What a nanobody needs to hold a RelE toxin: a walk along one interface

The target is the addiction module toxin RelE from Alphaproteobacteria, a member of a toxin family best known for cutting messenger RNA. The binder is a nanobody, a single antibody domain of 125 residues. Here are the two chains.

Target sequence: MPEVVFGPAARVEIAEAAAWYEARRAGLGEAFVAEIDHIVGRMKSNSRQFPVLHRGIRRALLRHFPYGLFFLIHPDVIHVLACFHSSRDPRGWRERG

Starting nanobody sequence: QVQLVESGGGVVQPGRSLRLSCAASGSISSLKILGWYRQAPGKQRELVASIYSGEGSTNYADSVKGRFTISRDNSKNTMYLQMNSLKPEDTAVYYCYAQTELTPSPNGIKIRLYWGQGTQVTVSS

Predicted structure:
């Protein structure tokens, strides 16, 4: 099972989104992170189920939140580069690959 | 478990200053992001300022940049919001919040979020 590692930019993006959702309703930020946790499990099981969008970078969409996780697959590591709102300019994560 | 207690709110005239404090207690060693949100009557809660405990980097809402300053005193486990040049639109309940770092879980990651009870700031002539 590959290790999943979150880059510093992705960590900030997840943390800020979680805080934003929690401010709207108690427990919603925790639900946001729980969905990311579920996706990480799917990445570990079969990372190639997620489509490649740009130069090897794949996107996993959250089911209940308008966000995607963007990641690269390396031999022993899955590197999560970004966690972007669906309406955000994709150039931001494409430059991290 | 983390508890956050705000203080320092009050009623002030436009142009004046206030300093808010947020005292943290409990299992606070895991906290990595601290900050302030506010909620004005009839509006959604919005981020005001945040600070990372490690490097101390800060974020501010555009509406408060240059007027508000967030800081932290680790020896007292207390975070501050210095609010200068206050305006009527700054009137709101201010909430302290704290967030743990992302930590590994069996399937991925987790965080915990904590909120204070809020302190009222009213700016009126």
């Amino acid at each position: 099972m590959p290790e999943v590692v979150f880059g510093p930019a992705a960590r900030v993006e997840i943390a800020e989104a979680a805080a934003w959702y929690e401010a709207r309703r108690a427990g919603l930020g925790e639900a946001f992170v729980a969905e990311i946790d579920h996706i990480v499990g799917r990445m570990k099981s079969n990372s190639r189920q997620f489509p490649v969008l740009h130069r090897g970078i794949r996107r996993a969409l959250l089911r209940h939140f308008p966000y995607g996780l963007f990641f690269l697959i390396h031999p022993d590591v899955i590197h999560v580069l970004a966690c972007f709102h669906s309406s955000r300019d994709p150039r931001g994560w494409r430059e991290r690959g | 478990q983390v508890q956050l207690v705000e203080s320092g709110g009050g009623v002030v005239q436009p142009g004046r200053s206030l300093r808010l404090s947020c005292a943290a207690s409990g299992s606070i060693s895991s906290l990595k992001i601290l900050g302030w949100y506010r909620q004005a009557p009839g509006k959604q809660r919005e981020l005001v300022a945040s600070i990372y405990s490690g490097e101390g980097s800060t974020n501010y809402a555009d509406s408060v940049k240059g007027r508000f300053t967030i800081s932290r005193d680790n020896s007292k486990n207390t975070m501050y919001l210095q609010m200068n040049s206050l305006k009527p639109e700054d009137t709101a309940v201010y909430y302290c919040y704290a967030q743990t770092e992302l930590t590994p879980s069996p399937n991925g990651i987790k965080i915990r979020l904590y909120w204070g009870q809020g302190t009222q700031v009213t700016v009126s002539s």

Residues are numbered straight along each chain, so the nanobody numbers do not follow an antibody scheme. The structures and the binding effects described here are all computed estimates, and only experiments could confirm them.

The site on the target is built mainly from two helices, with a short strand beside them. The first helix offers small nonpolar residues, Ala15, Ala18 and Ala19, alongside charged Arg11 and Glu22. The second offers Val33 and Ile36 next to acidic Glu30 and Asp37. The strand adds Phe6. In the starting design, most of the contact comes from the nanobody's long third loop, CDR3. Its Ile109 sits against Phe6, Val33 and Ile36, its Leu102 against Arg11 and Ile14, and its Leu113 against Glu22 and Gly29. Tyr52 and Asn59 in CDR2 reach Val12 and Glu16, while framework residues Tyr37, Arg45 and Trp115 cover the end of the first helix around Ala23.

The first design makes two changes to the nanobody: tyrosine 52 to phenylalanine and leucine 102 to asparagine. Tyr52 rests on target Val12, and Leu102 covers Arg11 and Ile14. With both changes in place, computed binding goes down, and the starting design remains the one to build on. The model gives no reliable placement for the new side chains. Asparagine is polar and a poor match for nonpolar Ile14, which may contribute, but the two changes are not separated.

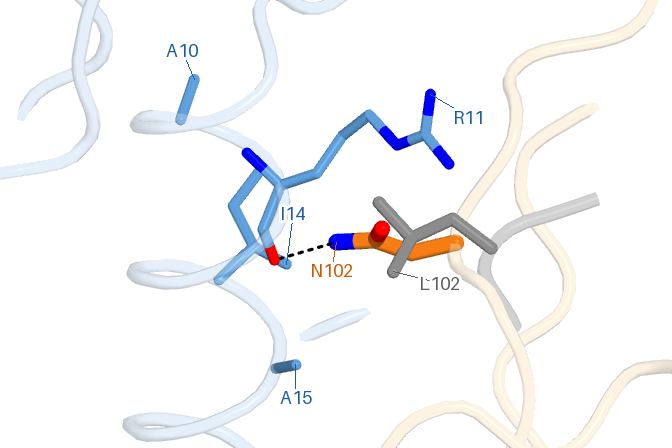
Close-up of leucine 102 to asparagine, with the old side chain in gray, the new one in orange and target residues Ala10, Arg11, Ile14 and Ala15 in blue. Dashes in these pictures mark polar contacts in a single prediction; the discussion ignores those that don't recur across predictions.

The next design changes three CDR3 residues: asparagine 107 to alanine, isoleucine 111 to valine and leucine 113 to arginine. Asn107 has only light contact with the target, near Asp37, Val40, Gly41 and Lys44. Ile111 lies against Val33, and Leu113 against Glu22 and Gly29. The combination is predicted to impair binding, so it is not carried forward. No dependable pose shows where the new side chains go, and the contacts cannot say which change matters most.

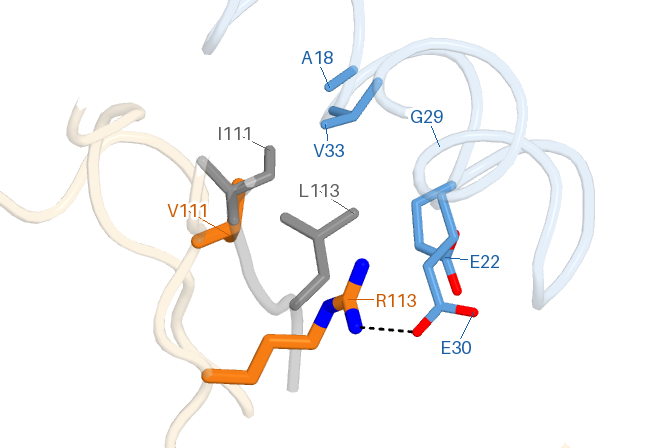
Close-up of leucine 113 to arginine and isoleucine 111 to valine, with target residues Ala18, Glu22, Gly29, Glu30 and Val33.

A single change in CDR1 follows: isoleucine 33 to glutamate. Ile33 only grazes target Ala15. The modelled interaction gets weaker, and the best design so far stays as it was. The new contacts are not resolved, but a likely reason is that a negative charge has replaced a nonpolar side chain beside a nonpolar alanine.

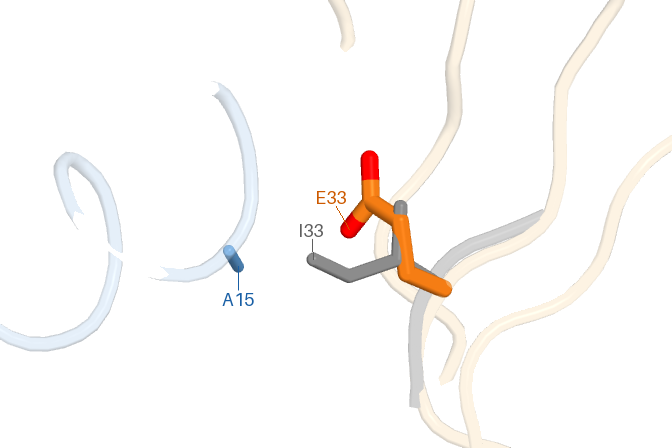
Close-up of isoleucine 33 to glutamate, laid onto the earlier design's pose, with target residue Ala15.

Attention returns to CDR3 with isoleucine 111 to methionine, on its own. Ile111 sits against Val33 of the target. Here predicted affinity increases, and this becomes the best design so far. Met111 keeps Val33 and also reaches Ala15. Elsewhere, the nanobody's Glu101 forms a salt bridge with Arg11 and Asn107 hydrogen-bonds to Asp37, while Ile109 lets go of Val33 and Leu113 of Gly29. The longer, still nonpolar methionine probably helps by touching both helices.

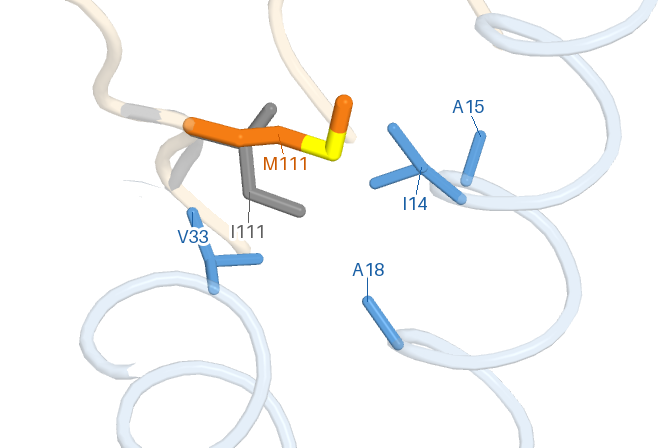
Close-up of isoleucine 111 to methionine, with target residues Ile14, Ala15, Ala18 and Val33.

Building on that, three CDR3 changes come together: glycine 108 to arginine, isoleucine 109 to leucine and leucine 113 to methionine. Gly108 offers a backbone hydrogen bond to Asp37. Ile109 rests on Phe6, Ile36 and Asp37 and also bonds to Asp37 through its backbone. Leu113 touches Ala18, Glu22 and Glu30. Binding is predicted to improve, and all three changes are kept. Arg108 now forms a salt bridge with Asp37, Leu109 adds Val40 while keeping its backbone bond, and Met113 trades Glu30 for Gly29. Leu102 loses Arg11, and Ser105 and Asn107 lose their hydrogen bonds to Asp37. Pairing a positive arginine with a negative aspartate plausibly helps, though the gain belongs to the trio.

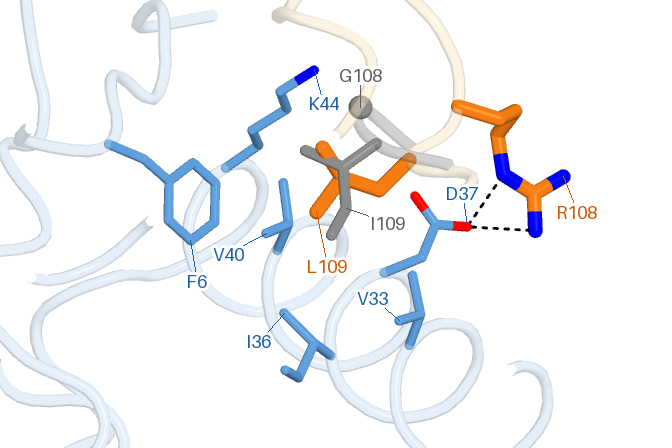
Close-up of isoleucine 109 to leucine and glycine 108 to arginine, with target residues Phe6, Val33, Ile36, Asp37, Val40 and Lys44.

Two more CDR3 changes are tried next: serine 105 to glutamate and methionine 113 to phenylalanine. Ser105 makes slight contact with Glu3, Val4 and Lys44, and Met113 lies against Ala18, Glu22 and Gly29. Predicted binding is essentially unchanged, so the best design so far keeps its place. Glu105 gains a salt bridge with Lys44, Phe113 adds Glu30 to its contacts and Leu102 picks up Ile14, but Arg108 loses its salt bridge with Asp37. The gains and the loss may roughly cancel.

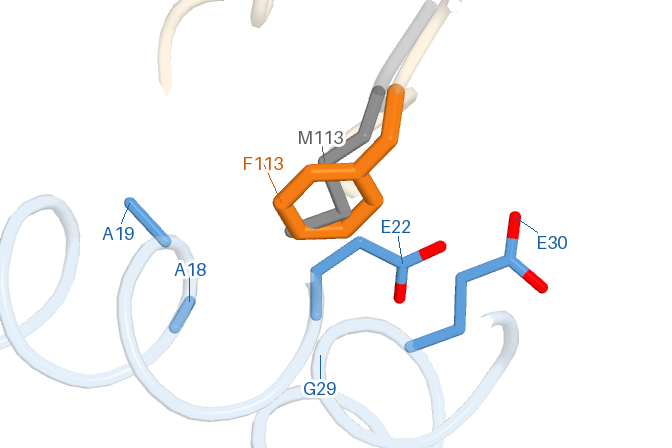
Close-up of methionine 113 to phenylalanine, with target residues Ala18, Ala19, Glu22, Gly29 and Glu30.

The following design spans three loops: isoleucine 33 to alanine, tyrosine 52 to asparagine and leucine 102 to proline. In the best design so far, Ile33 rests on Ala15, Tyr52 hydrogen-bonds to Glu16 and Leu102 sits against Phe6. Computed binding drops sharply, and none of the three is adopted. The new interface cannot be read with any confidence. All three replacements have smaller side chains, so lost contact is a reasonable suspicion, but the blame cannot be divided.

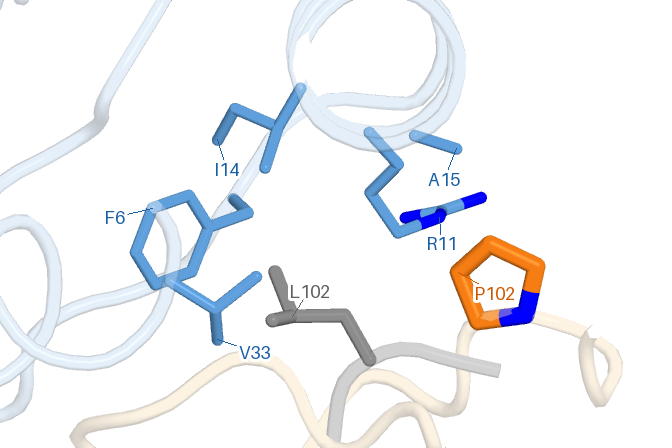
Close-up of leucine 102 to proline, with target residues Phe6, Arg11, Ile14, Ala15 and Val33.

Methionine 113 to histidine is then tested alone. The methionine covers Ala18, Glu22 and Gly29. Predicted affinity decreases, and methionine stays. His113 still meets Ala18 and Glu22 but no longer Gly29, and Trp115 lets go of Glu22, while Leu102 gains Ile14. Histidine's greater polarity probably suits this largely nonpolar spot less well.

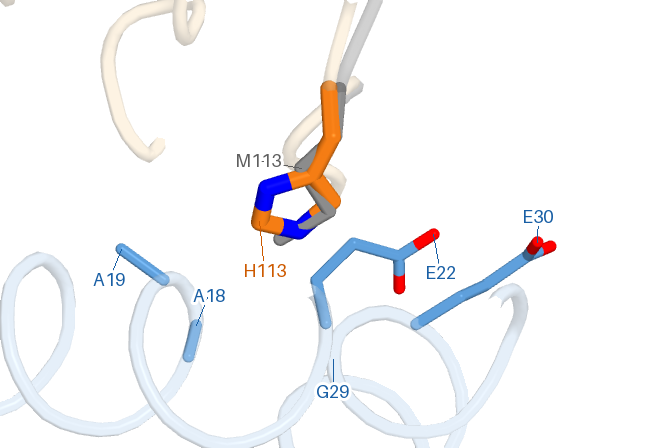
Close-up of methionine 113 to histidine, with target residues Ala18, Ala19, Glu22, Gly29 and Glu30.

Back in CDR2, tyrosine 52 to alanine is a single change at a residue that hydrogen-bonds to Glu16. It is predicted to impair binding, and the tyrosine is retained. Ala52 has no lasting contact with the target. Leu102 swaps Phe6 for Ile14 and Met113 reaches Glu30, evidently without making up the difference. The likely cost is the hydrogen bond, which alanine's side chain cannot form.

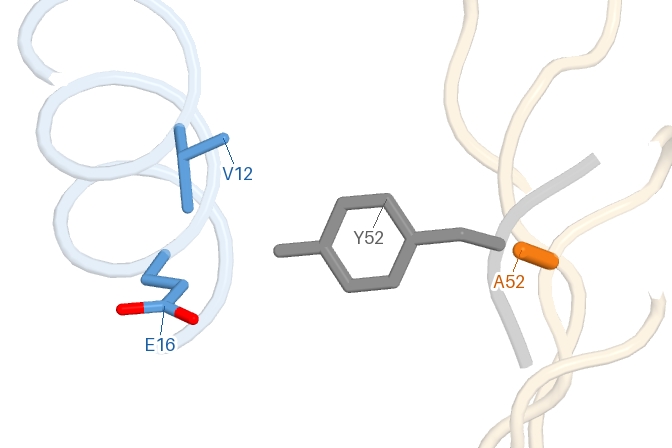
Close-up of tyrosine 52 to alanine, with target residues Val12 and Glu16.

Tyrosine 97 to lysine, at the start of CDR3, is also made alone. Tyr97 lies against Ala19. The modelled interaction becomes much weaker, and the change is set aside. With no trustworthy pose for the lysine, the contacts do not explain so large a drop.

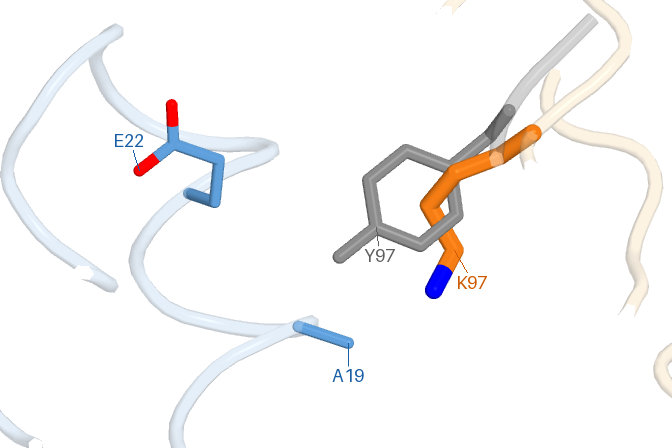
Close-up of tyrosine 97 to lysine, with target residues Ala19 and Glu22.

Next comes leucine 109 to asparagine. Leu109 sits among Phe6, Ile36, Asp37 and Val40, and its backbone hydrogen-bonds to Asp37. Predicted binding is greatly reduced by this one change, and the leucine remains. The asparagine's contacts are not resolved, but putting a polar side chain among Phe6, Ile36 and Val40 is a likely cause.

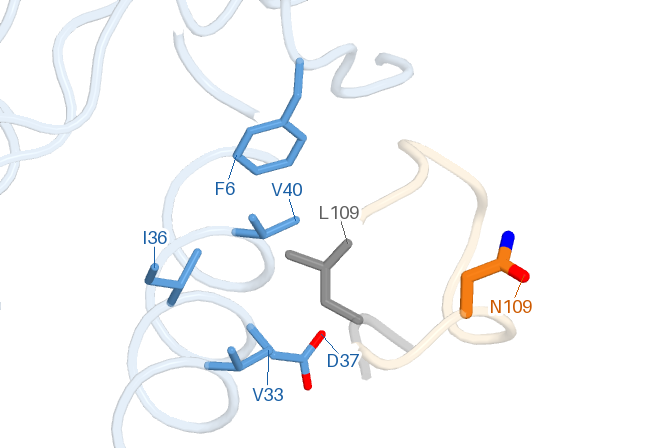
Close-up of leucine 109 to asparagine, laid onto the earlier design's pose, with target residues Phe6, Val33, Ile36, Asp37 and Val40.

Tyrosine 52 is changed once more, now to valine. The starting point is the same hydrogen bond to Glu16. Computed binding goes down again, and the best design so far is untouched. Val52 finds no stable partner on the target. Like alanine, valine has a nonpolar side chain that cannot replace the hydrogen bond.

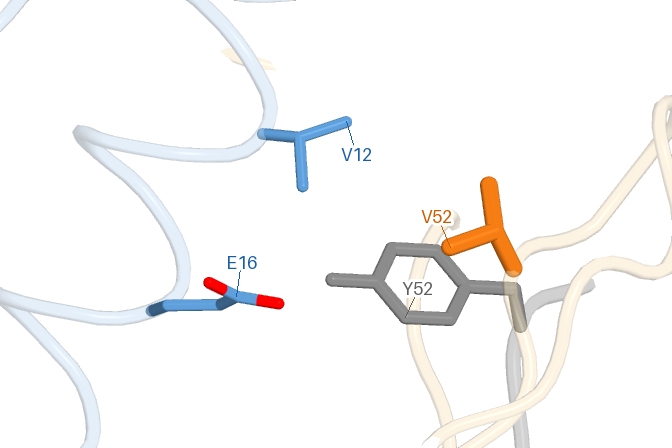
Close-up of tyrosine 52 to valine, with target residues Val12 and Glu16.

Three CDR3 positions then change at once: tyrosine 97 to aspartate, arginine 108 to serine and leucine 109 to tryptophan. Tyr97 touches Ala19, Arg108 holds its salt bridge with Asp37, and Leu109 fills the space by Phe6, Ile36 and Val40. The set is predicted to impair binding severely and goes no further. The model does not settle on a usable arrangement. Serine cannot form arginine's salt bridge, which may be part of the loss, but the other two changes could matter as much.

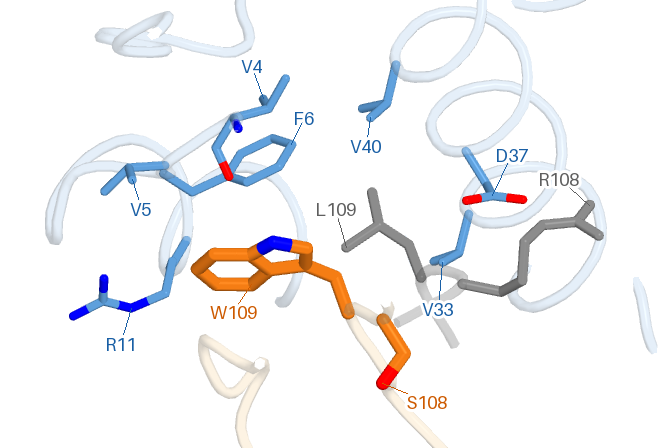
Close-up of leucine 109 to tryptophan and arginine 108 to serine, laid onto the earlier design's pose, with target residues Val4, Val5, Phe6, Arg11, Val33, Asp37 and Val40.

Another CDR3 trio follows: serine 105 to leucine, leucine 109 to lysine and lysine 110 to tryptophan. Ser105 lightly meets Glu3, Val4 and Lys44, Leu109 has the contacts just described, and Lys110 brushes Val33. Predicted affinity falls a long way, so all three original residues stay. The new contacts are unclear. A charged lysine among the nonpolar neighbors of position 109 is a plausible problem, though not an isolated one.

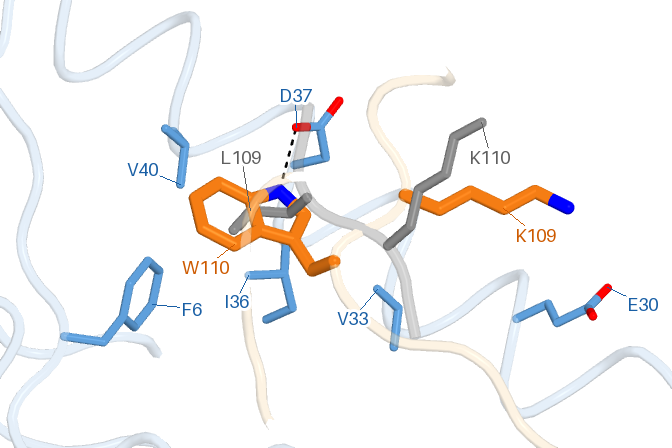
Close-up of leucine 109 to lysine and lysine 110 to tryptophan, with target residues Phe6, Glu30, Val33, Ile36, Asp37 and Val40.

Two changes are now paired: tyrosine 97 to glutamate and methionine 113 to phenylalanine. Tyr97 rests on Ala19, and Met113 on Ala18, Glu22 and Gly29. Together they strengthen the modelled interaction, and the pair defines a new best design so far. Glu97 has no steady contact of its own. Phe113 covers Ala18, Ala19, Glu22, Gly29 and Glu30, with a backbone hydrogen bond to Glu30. Leu102 moves from Phe6 to Arg11, Ile14 and Val33. In exchange, Tyr52 loses its bond to Glu16, and Gln99 loses the one its side chain made to the backbone of Ala15. Phenylalanine's broad nonpolar ring probably contributes, but the pair is not split, and the contacts do not show what Glu97 adds.

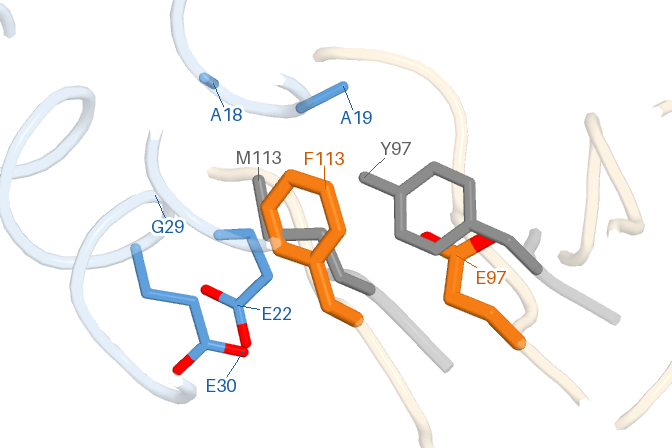
Close-up of methionine 113 to phenylalanine and tyrosine 97 to glutamate, with target residues Ala18, Ala19, Glu22, Gly29 and Glu30.

The last design replaces that residue again, phenylalanine 113 to lysine, and nothing else. Phe113 has the wide set of contacts just listed. Predicted binding is strongly reduced, and phenylalanine stays. No reliable pose emerges for Lys113. Glu22 and Glu30 might seem to invite a positive charge, but the loss of nonpolar contact with Ala18, Ala19 and Gly29 probably outweighs that.

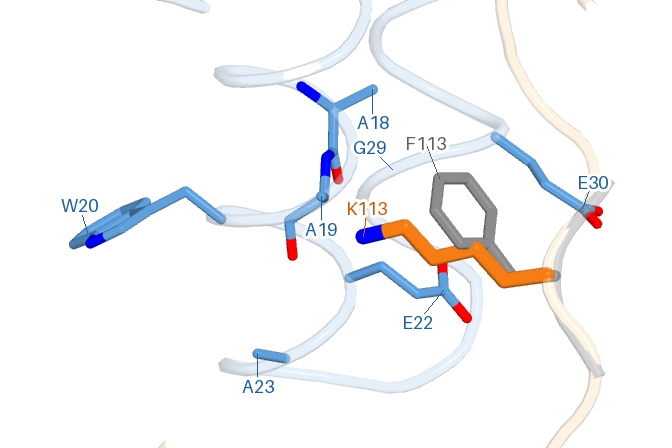
Close-up of phenylalanine 113 to lysine, laid onto the earlier design's pose, with target residues Ala18, Ala19, Trp20, Glu22, Ala23, Gly29 and Glu30.

The best design overall is therefore the one carrying glutamate 97, arginine 108, leucine 109, methionine 111 and phenylalanine 113. Its predicted binding is far better than the starting design's, although the modelled interface earns only moderate confidence.

Final nanobody sequence: QVQLVESGGGVVQPGRSLRLSCAASGSISSLKILGWYRQAPGKQRELVASIYSGEGSTNYADSVKGRFTISRDNSKNTMYLQMNSLKPEDTAVYYCEAQTELTPSPNRLKMRFYWGQGTQVTVSS

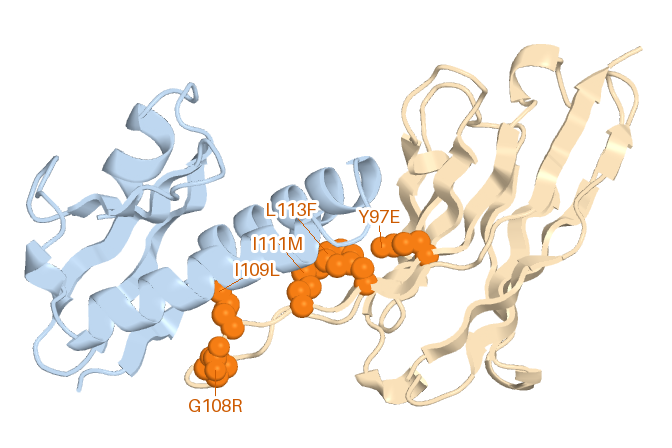
The whole final complex, with the target in pale blue, the nanobody in pale orange and the side chains that differ from the start as orange spheres.

What does this target want from a binder? The predictions favor a CDR3 that brings nonpolar side chains to the two helices and meets the acidic residues around them with well-placed polar partners. Position 109 is central: leucine suits the pocket formed by Phe6, Val33, Ile36 and the edge of Asp37. Asparagine alone is very costly there, and designs with tryptophan or lysine also do badly, though in company. Position 113 favors a nonpolar side chain, with phenylalanine in the best design. Histidine and lysine each weaken predicted binding on their own, despite the nearby glutamates. At 111, methionine is the clearest single gain, reaching Ala15.

Charge is best placed where it has a partner. Arginine 108 pairs with Asp37, and the unchanged Arg112 pairs with Glu30 in the final model, although neither contribution is isolated. Leucine 102 looks worth keeping for Arg11, Ile14 and Val33, since both designs that replace it do worse, each alongside other changes. Tyrosine 52 is also the safer choice: alanine and valine each weaken predicted binding, even though its bond to Glu16 is absent from the final model. At 33, a nonpolar residue is favored over glutamate.

Position 97 calls for the most caution. Lysine is very unfavorable, while glutamate appears in the best design only together with phenylalanine 113, so its own effect remains open. Overall, the predictions advise against polar or charged side chains in the nonpolar pockets at 109 and 113, and against trimming Tyr52.